# Antibody variants against a Caudoviricetes tail assembly chaperone

Target, the tail assembly chaperone: MERKTTITIGDTEYEAQLARVKETHLGYEDHGIFSLNIAFEGVHGSWGQGTGHRIIESPEAMFHWVKLLVSFFGSYAKWEDIAGKECFVLREGFSGPIVGLVSKVKDEALLFSEISAQIVAAEEAKS

Starting antibody Fv, numbered sequentially along each chain: VH: QVQLVQSGAEVKKPGASVKVSCKAFGYTDSYNFIHWVRQAPGQGLEWVGWIFDYDGNTNYAQKFQGRVTMTRDTSISTAYMELSRLRSDDTAVYYCARREGAKPGFRIWGQGTMVTVSS VL: DIQMTQSPSSVSASVGDRVTIACRASESIGVELNWYQQRPGKAPQLLIYAADLLNSGVPSRFSGSGSGTDFTLTINSLQPEDFATYYCQQSEDYPYTFGGGTKLEIK

Folding the sequences together gives this model.
């Protein structure tokens, strides 16, 4: 049974649970949809949950998502090296979607809403 | 709005210890690594280590292992760095710093504490 | 430890110039590279994180690029307030390490 904990970031309290990246997909899915997906599992295999491709909506979004996720899991230059890596997944409330990732062993966190905000800021800087 | 305020300047003799405090204002989040970074006069920046506010775990640069102790008191939102067996080359401004929210990088810095070690 | 080599150590430039500062890591750090500006007598201030993302409130004349071992900070159209020392910093592995700094002097 994977241990749960509570972690506060800013004013928001998150349920945090230790997880492993089970598999990733970056490319075309069934029916030709281009997507970015990460499937997480509990470190003891008691649950699984994906982040889904609904997060990827543009070339700029894809660039920033891939860059930040690779960076979060280490100095790997390759997307494929993310599989097998461990982190805490963050949820707002019981059984909710995964909204972020944090590390307990290094000062590293990603909130998915913050990634979206960074994409908007990058688009505004180019205009 | 979010601030780190450090204790005042210290003058110490070689062999003594110094304890610098870093008090946080304007937020209450517990996922918080307080890093300590020092800068000798006219020199660059040197990372000393961190303390994780959530559980009190620490990570020290090897150079300071055995001489530095970082602690925190969560009831007053204060982190501490104690450096023992001081030498003249420990003379530096000591900063505490942290990130804000989930974004990387040290966005929040204390004002710095000058520690002068002289005989 | 990951060594960060920063060049040049100083540069003198005029208002309106384009300035580029280089930072090289002794081993790959992915994009775990931050840039700081430090004015005399002040704490450092974050300019860029994750190699190329501007911190809130940083003017668009600042930009960063690079991944792996080679990184640059570029200041387009240099302004008088850009007089400062600039540091790169890796956050890939402990101990975190900084470049030696680049002192930018405005003529």
């Amino acid at each position: 049974m994977e241990r749960k904990t509570t972690i506060t970031i800013g004013d928001t309290e998150y349920e945090a649970q230790l997880a492993r990246v089970k598999e990733t997909h970056l490319g075309y899915e069934d029916h030709g949809i281009f997507s970015l997906n990460i499937a997480f599992e509990g470190v003891h295999g008691s649950w699984g949950q994906g982040t889904g491709h609904r997060i990827i909506e543009s070339p700029e979004a894809m660039f920033h998502w891939v860059k930040l996720l690779v960076s979060f899991f280490g100095s790997y230059a390759k997307w494929e090296d993310i599989a097998g890596k461990e982190c805490f997944v963050l949820r707002e409330g019981f059984s909710g979607p995964i909204v972020g990732l944090v590390s307990k062993v290094k000062d590293e966190a990603l909130l998915f809403s913050e990634i979206s905000a960074q994409i908007v800021a990058a688009e505004e800087a180019k205009s | 709005q979010v601030q780190l305020v450090q204790s005042g300047a210290e003058v110490k003799k070689p062999g003594a210890s110094v304890k610098v405090s870093c008090k946080a204002f304007g937020y209450t989040d517990s996922y918080n690594f307080i890093h300590w970074v020092r800068q000798a006069p006219g020199q660059g920046l040197e990372w000393v280590g961190w303390i994780f506010d959530y559980d009190g775990n620490t990570n020290y640069a090897q150079k300071f292992q055995g001489r530095v102790t970082m602690t925190r008191d969560t009831s007053i939102s204060t982190a501490y760095m104690e450096l023992s067996r001081l030498r003249s080359d420990d003379t530096a401004v000591y900063y505490c710093a942290r990130r804000e929210g989930a974004k990387p990088g040290f966005r929040i810095w204390g004002q710095g504490t000058m520690v002068t070690v002289s005989s | 430890d990951i060594q960060m080599t920063q060049s040049p150590s100083s540069v003198s430039a005029s208002v309106g110039d384009r300035v580029t500062i280089a930072c090289r890591a002794s081993e790959s750090i992915g994009v775990e590279l931050n840039w700081y500006q430090q004015r005399p007598g002040k704490a450092p201030q974050l300019l860029i994180y994750a190699a190329d993302l501007l911190n809130s409130g940083v003017p668009s004349r600042f930009s960063g690029s690079g991944s792996g071992t080679d990184f640059t900070l570029t200041i387009n159209s240099l302004q008088p307030e850009d007089f400062a020392t600039y540091y790169c910093q890796q956050s890939e592995d402990y101990p975190y390490t900084f470049g030696g700094g680049t002192k930018l002097e405005i003529k």

All structures here are computer models, and all effects on binding are predicted from them rather than measured.

## Heavy Asp29Ser and light Tyr96Arg

Heavy Asp29 rests against target Thr8 and hydrogen-bonds to the target Gly10 backbone, while light Tyr96 grazes target Asp107. Swapping them for serine and arginine is predicted to diminish binding sharply. No reliable bound structure emerges to show which swap is responsible, and the start remains the running best.

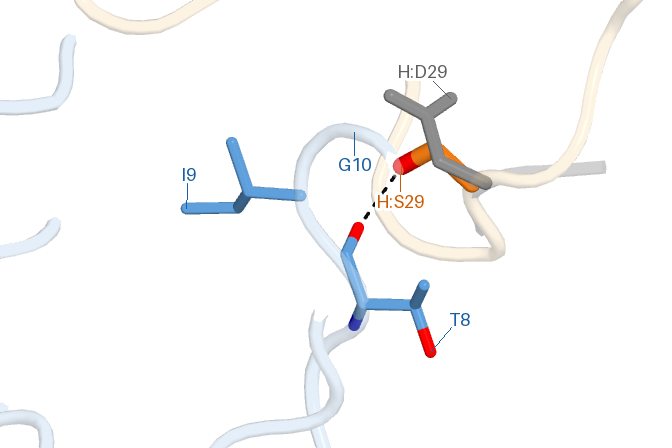
Heavy Asp29Ser beside target Thr8, Ile9 and Gly10, with the old side chain gray, the new one orange and target residues blue. In every panel, a dashed line is a polar contact in that particular model; the text goes by what most predictions agree on, which may be fewer bonds.

## Heavy Tyr31Phe, heavy Phe33Tyr and light Glu32Arg

Heavy Tyr31 lies against target Ile7, Ile9 and Val102 and hydrogen-bonds to the target Glu108 backbone. Heavy Phe33 touches target Lys106 and Asp107. Light Glu32 hydrogen-bonds to target Ser71 but sits near the similarly charged target Glu108.

Together the swaps are predicted to boost binding, and all carry forward. Heavy Phe31 moves to target Thr5, Ala16 and Phe88, and heavy Tyr33 adds hydrogen bonds to the target backbone at Ser103, Val105 and Lys106. Light Arg32 forms a salt bridge with target Glu108, though positive target Lys106 is nearby. The added hydroxyl and reversed charge plausibly help, but neither is tested alone.

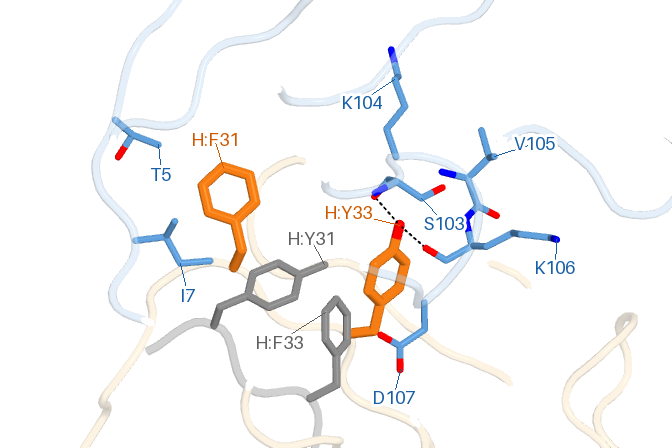
Heavy Tyr31Phe and Phe33Tyr with target Thr5, Ile7 and Ser103 through Asp107.

## Heavy Tyr54Glu and light Gly30Asn

Heavy Tyr54 leans on target Thr5 and Phe88, whereas light Gly30 has no lasting contact. This variant is predicted to boost binding and becomes the running best.

Heavy Glu54 finds no stable partner, and light Asn30 only brushes the target around Ser71 and Ser75. The antibody shifts, however, bringing heavy Tyr27 and Asp29 against target Gly10. The gain may come from this repositioning.

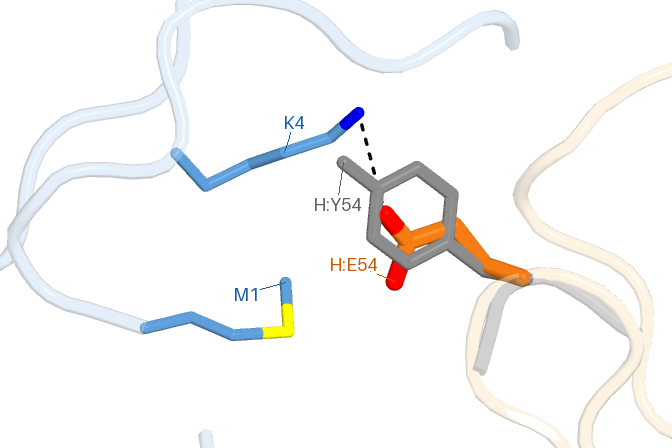
Heavy Tyr54Glu with target Met1 and Lys4, the old binder overlaid on the new pose.

## Heavy Glu54Tyr and light Ile29Val

Neither heavy Glu54 nor light Ile29 consistently touches the target. Changing both is predicted to diminish binding. The restored heavy Tyr54 meets target Phe88 again, while heavy Tyr27 and Asp29 lose packing along target Thr8 to Gly10. Taken with the previous variant, this suggests that the tyrosine encourages a less favorable placement.

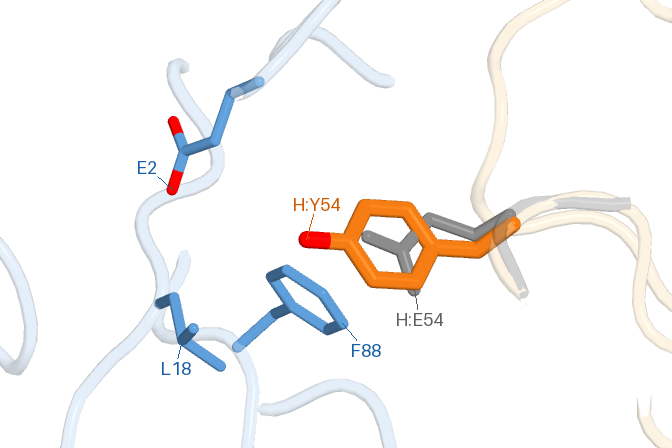
Heavy Glu54Tyr with target Glu2, Leu18 and Phe88, the old binder overlaid on the new pose.

## Heavy Phe31Lys and heavy Tyr33Lys

In the running best, heavy Phe31 nestles among target Ile7, Ile9, Val102 and Ala109, its backbone bonded to that of target Thr8. Heavy Tyr33 holds target Lys106 and Asp107. Predicted binding diminishes greatly with the lysines, and the complex cannot be modelled reliably. A charged side chain probably suits the hydrophobic patch poorly, though losing either ring could matter.

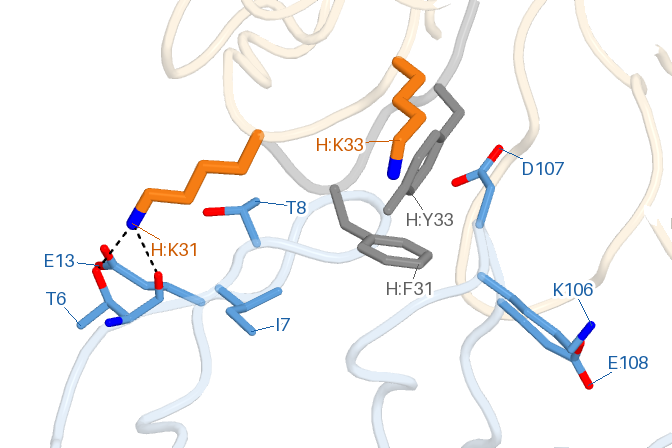
Heavy Phe31Lys and Tyr33Lys with target Thr6 through Thr8 and Lys106 through Glu108.

## Heavy Arg99Val and light Ser91Tyr

Heavy Arg99 makes a salt bridge with target Asp107, bonds to its backbone and touches target Glu108, which light Ser91 just reaches. The pair of swaps is predicted to diminish binding severely, leaving the antibody's placement uncertain. Valine cannot complement this acidic loop, and the bulky tyrosine may crowd it.

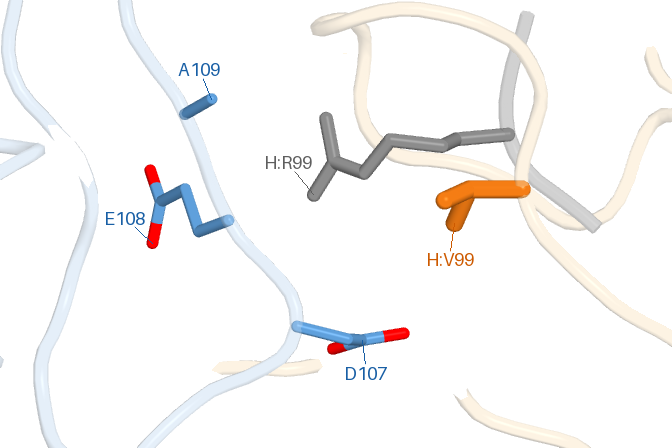
Heavy Arg99Val with target Asp107, Glu108 and Ala109.

## Heavy Asp29Met, heavy Lys103Asn and light Asn30Ile

Heavy Asp29 lies along target Thr8 to Gly10, heavy Lys103 rests on target Glu114, and light Asn30 skims target Ser75 and its neighbors. Here the prediction is for much diminished binding.

Light Ile30 settles against target Ser75, but heavy Met29 loses its hold and heavy Asn103 hardly reaches target Glu114. Heavy Ser30 and Phe31 also lose their backbone pairing with target Thr8, which likely outweighs the new packing.

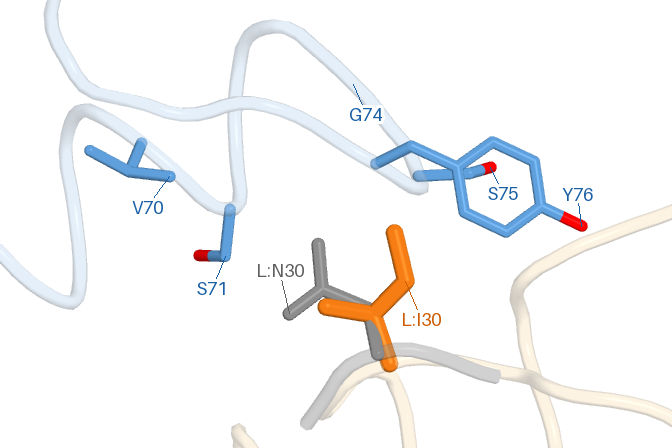
Light Asn30Ile with target Val70, Ser71 and Gly74 through Tyr76.

## Heavy Ser30Gly and heavy Arg99Phe

Heavy Ser30 hydrogen-bonds to the target Thr8 backbone, and heavy Arg99 pairs with target Asp107. Replacing them is predicted to diminish binding steeply, with no dependable model of the complex. Phenylalanine, like valine, lacks arginine's charge, which may be the common problem. Glycine could also loosen the first heavy-chain loop.

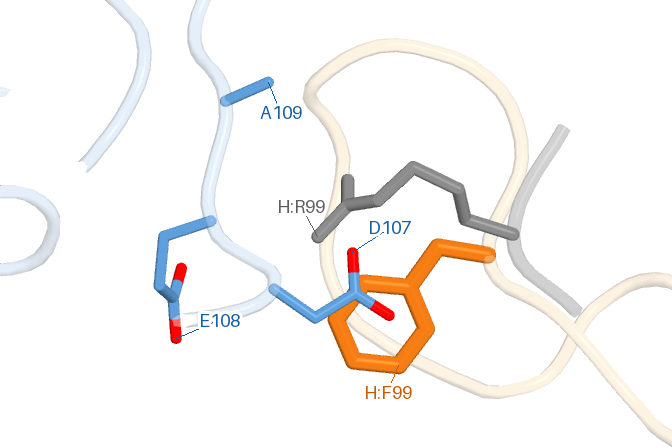
Heavy Arg99Phe with target Asp107 through Ala109, the variant overlaid on the earlier design's pose.

## Heavy Ser30Thr and light Arg32Tyr

Heavy Ser30 pairs with target Thr8, while light Arg32 bridges to target Glu108 and bonds to the backbones of target Ser71 and Phe72. Binding is predicted to diminish markedly.

The antibody moves, leaving heavy Thr30 only glancing off target Arg3, and light Tyr32 off target Ser71. Threonine's branching may disturb the strand pairing, and tyrosine cannot supply the salt bridge.

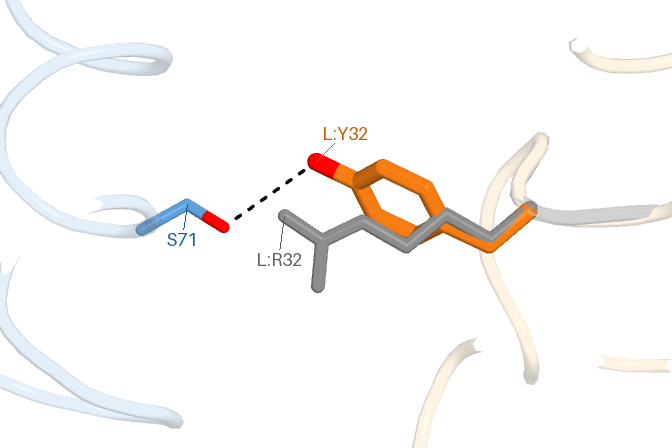
Light Arg32Tyr with target Ser71, the old binder overlaid on the new pose.

## Light Val31Ala and light Tyr96Leu

Light Val31 sits against target Lys67, and light Tyr96 makes marginal contact with target Asp107. The smaller side chains are predicted to diminish binding greatly. Neither keeps a contact, and the antibody shifts, losing interactions at target Thr8 and Gly10. Both variants replacing light Tyr96 fare poorly, hinting at a supporting role that its faint target contact does not explain.

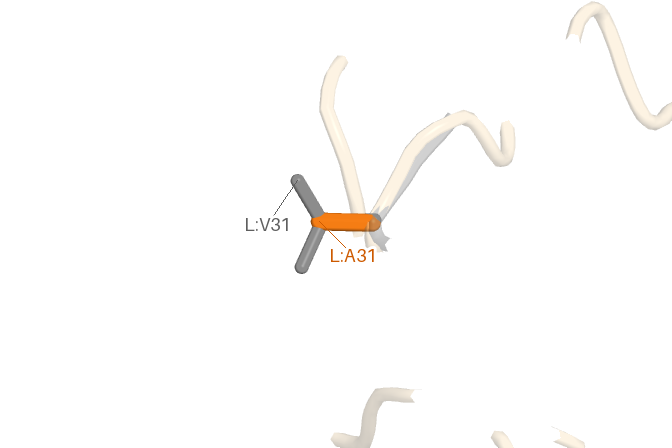
Light Val31Ala, the old binder overlaid on the new pose, with no target residue near enough to draw.

## Heavy Tyr33His and light Asn30Leu

Heavy Tyr33 covers target Lys106 and Asp107 and bonds to the former's backbone, while light Asn30 lies loosely by target Ser75. This combination is predicted to diminish binding. Heavy His33 hydrogen-bonds to target Asp107 but gives up target Lys106, and light Leu30 meets target Lys67. The shorter histidine may span the target loop less well.

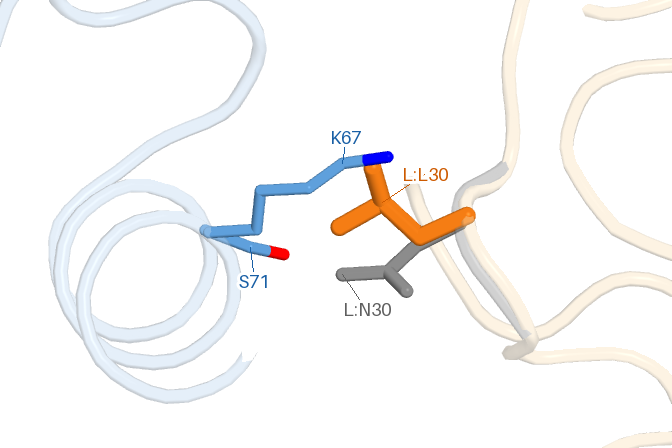
Light Asn30Leu with target Lys67 and Ser71, the old binder overlaid on the new pose.

## Heavy Asp29Phe and light Tyr49Arg

Heavy Asp29 hydrogen-bonds to the target Gly10 backbone, and light Tyr49, a framework residue, to target Gln118. With these swaps, predicted binding diminishes sharply.

In the shifted complex, heavy Phe29 scarcely reaches target Lys4, light Arg49 has no regular partner, and heavy Ser30 trades its bonding to target Thr8 for target Thr6. As with methionine, a larger nonpolar residue at heavy position 29 may upset the strand pairing.

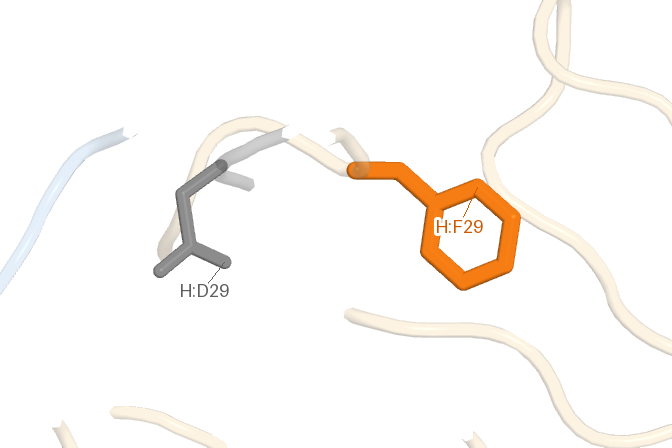
Heavy Asp29Phe, the old binder overlaid on the new pose, with no target residue near enough to draw.

## Heavy Gly101Thr and light Asn30Gly

Heavy Gly101 grazes target Ile9 and Gly10, and light Asn30 brushes the region around target Ser75. The swaps are predicted to boost binding, giving a new running best.

Heavy Thr101 hydrogen-bonds to target Glu114, as do the backbones of heavy Ala102 and Lys103. Light Gly30, the starting residue again, makes little contact. The new bonds to this target helix are the likelier cause, although the swaps are not separated.

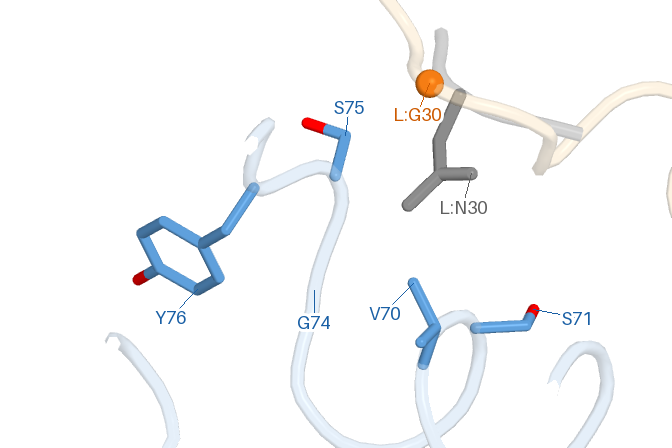
Light Asn30Gly with target Val70, Ser71 and Gly74 through Tyr76.

## Heavy Tyr33Arg and heavy Thr101Tyr

Heavy Tyr33 engages target Lys106 and Asp107, and heavy Thr101 bonds to target Glu114. Exchanging them is predicted to diminish binding severely.

Heavy Arg33 bonds to the backbones of target Lys104 and Lys106. Heavy Tyr101 leaves target Glu114 for target Ile9 and Gly10, which heavy Asp29 no longer touches. The large ring may displace that aspartate.

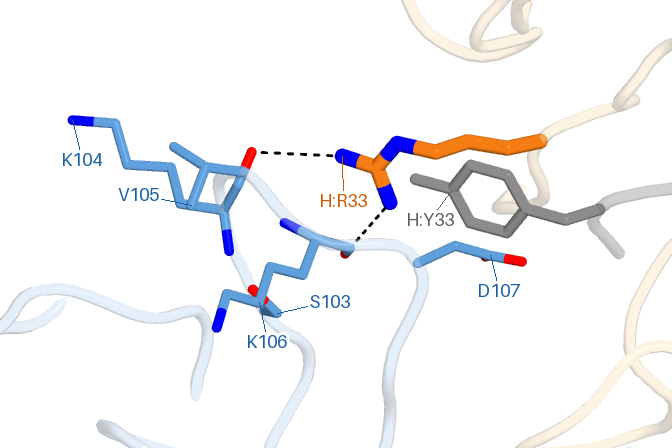
Heavy Tyr33Arg with target Ser103 through Asp107.

## What this target wants from a binder

The best design overall carries heavy Tyr31Phe, Phe33Tyr, Tyr54Glu and Gly101Thr with light Glu32Arg. Together they are predicted to boost binding greatly over the start, and the interface is modelled with confidence.

Its sequence: VH: QVQLVQSGAEVKKPGASVKVSCKAFGYTDSFNYIHWVRQAPGQGLEWVGWIFDEDGNTNYAQKFQGRVTMTRDTSISTAYMELSRLRSDDTAVYYCARRETAKPGFRIWGQGTMVTVSS VL: DIQMTQSPSSVSASVGDRVTIACRASESIGVRLNWYQQRPGKAPQLLIYAADLLNSGVPSRFSGSGSGTDFTLTINSLQPEDFATYYCQQSEDYPYTFGGGTKLEIK

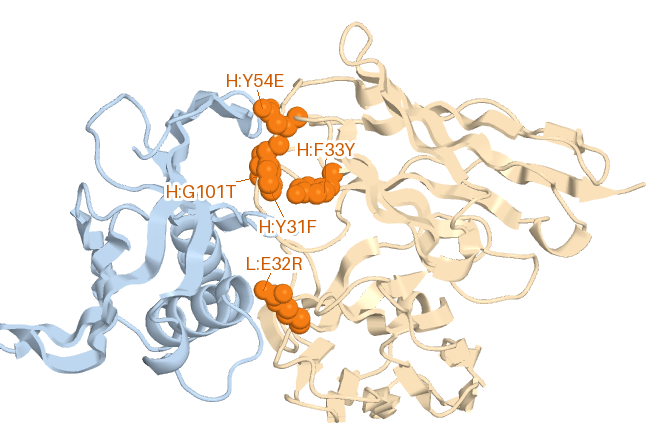
The whole final complex, with the target pale blue, the binder pale orange and side chains that differ from the start as orange spheres.

Every variant combines swaps, so preferences at single positions are inferences. Along target Thr8 to Gly10, the predictions favor small polar heavy Asp29 and Ser30, intact backbone pairing, and hydrophobic heavy Phe31 against target Ile9, Val102 and Ala109.

At the target loop from Lys106 to Glu108, they favor the ring and hydroxyl of heavy Tyr33, supported by heavy His35 and light Tyr94. Positive heavy Arg99 and light Arg32 complement target Asp107 and Glu108, respectively. On the target helices, they favor a compact hydrogen-bond donor, heavy Thr101, for target Glu114, with light Tyr49 at target Gln118 and acidic light Asp52 at target Lys67.

The predictions argue against large nonpolar residues at heavy 29, positive charges at heavy 31 and 33, tyrosine at heavy 54 or 101, removing either salt-bridging arginine, and shrinking light Val31 and Tyr96 together.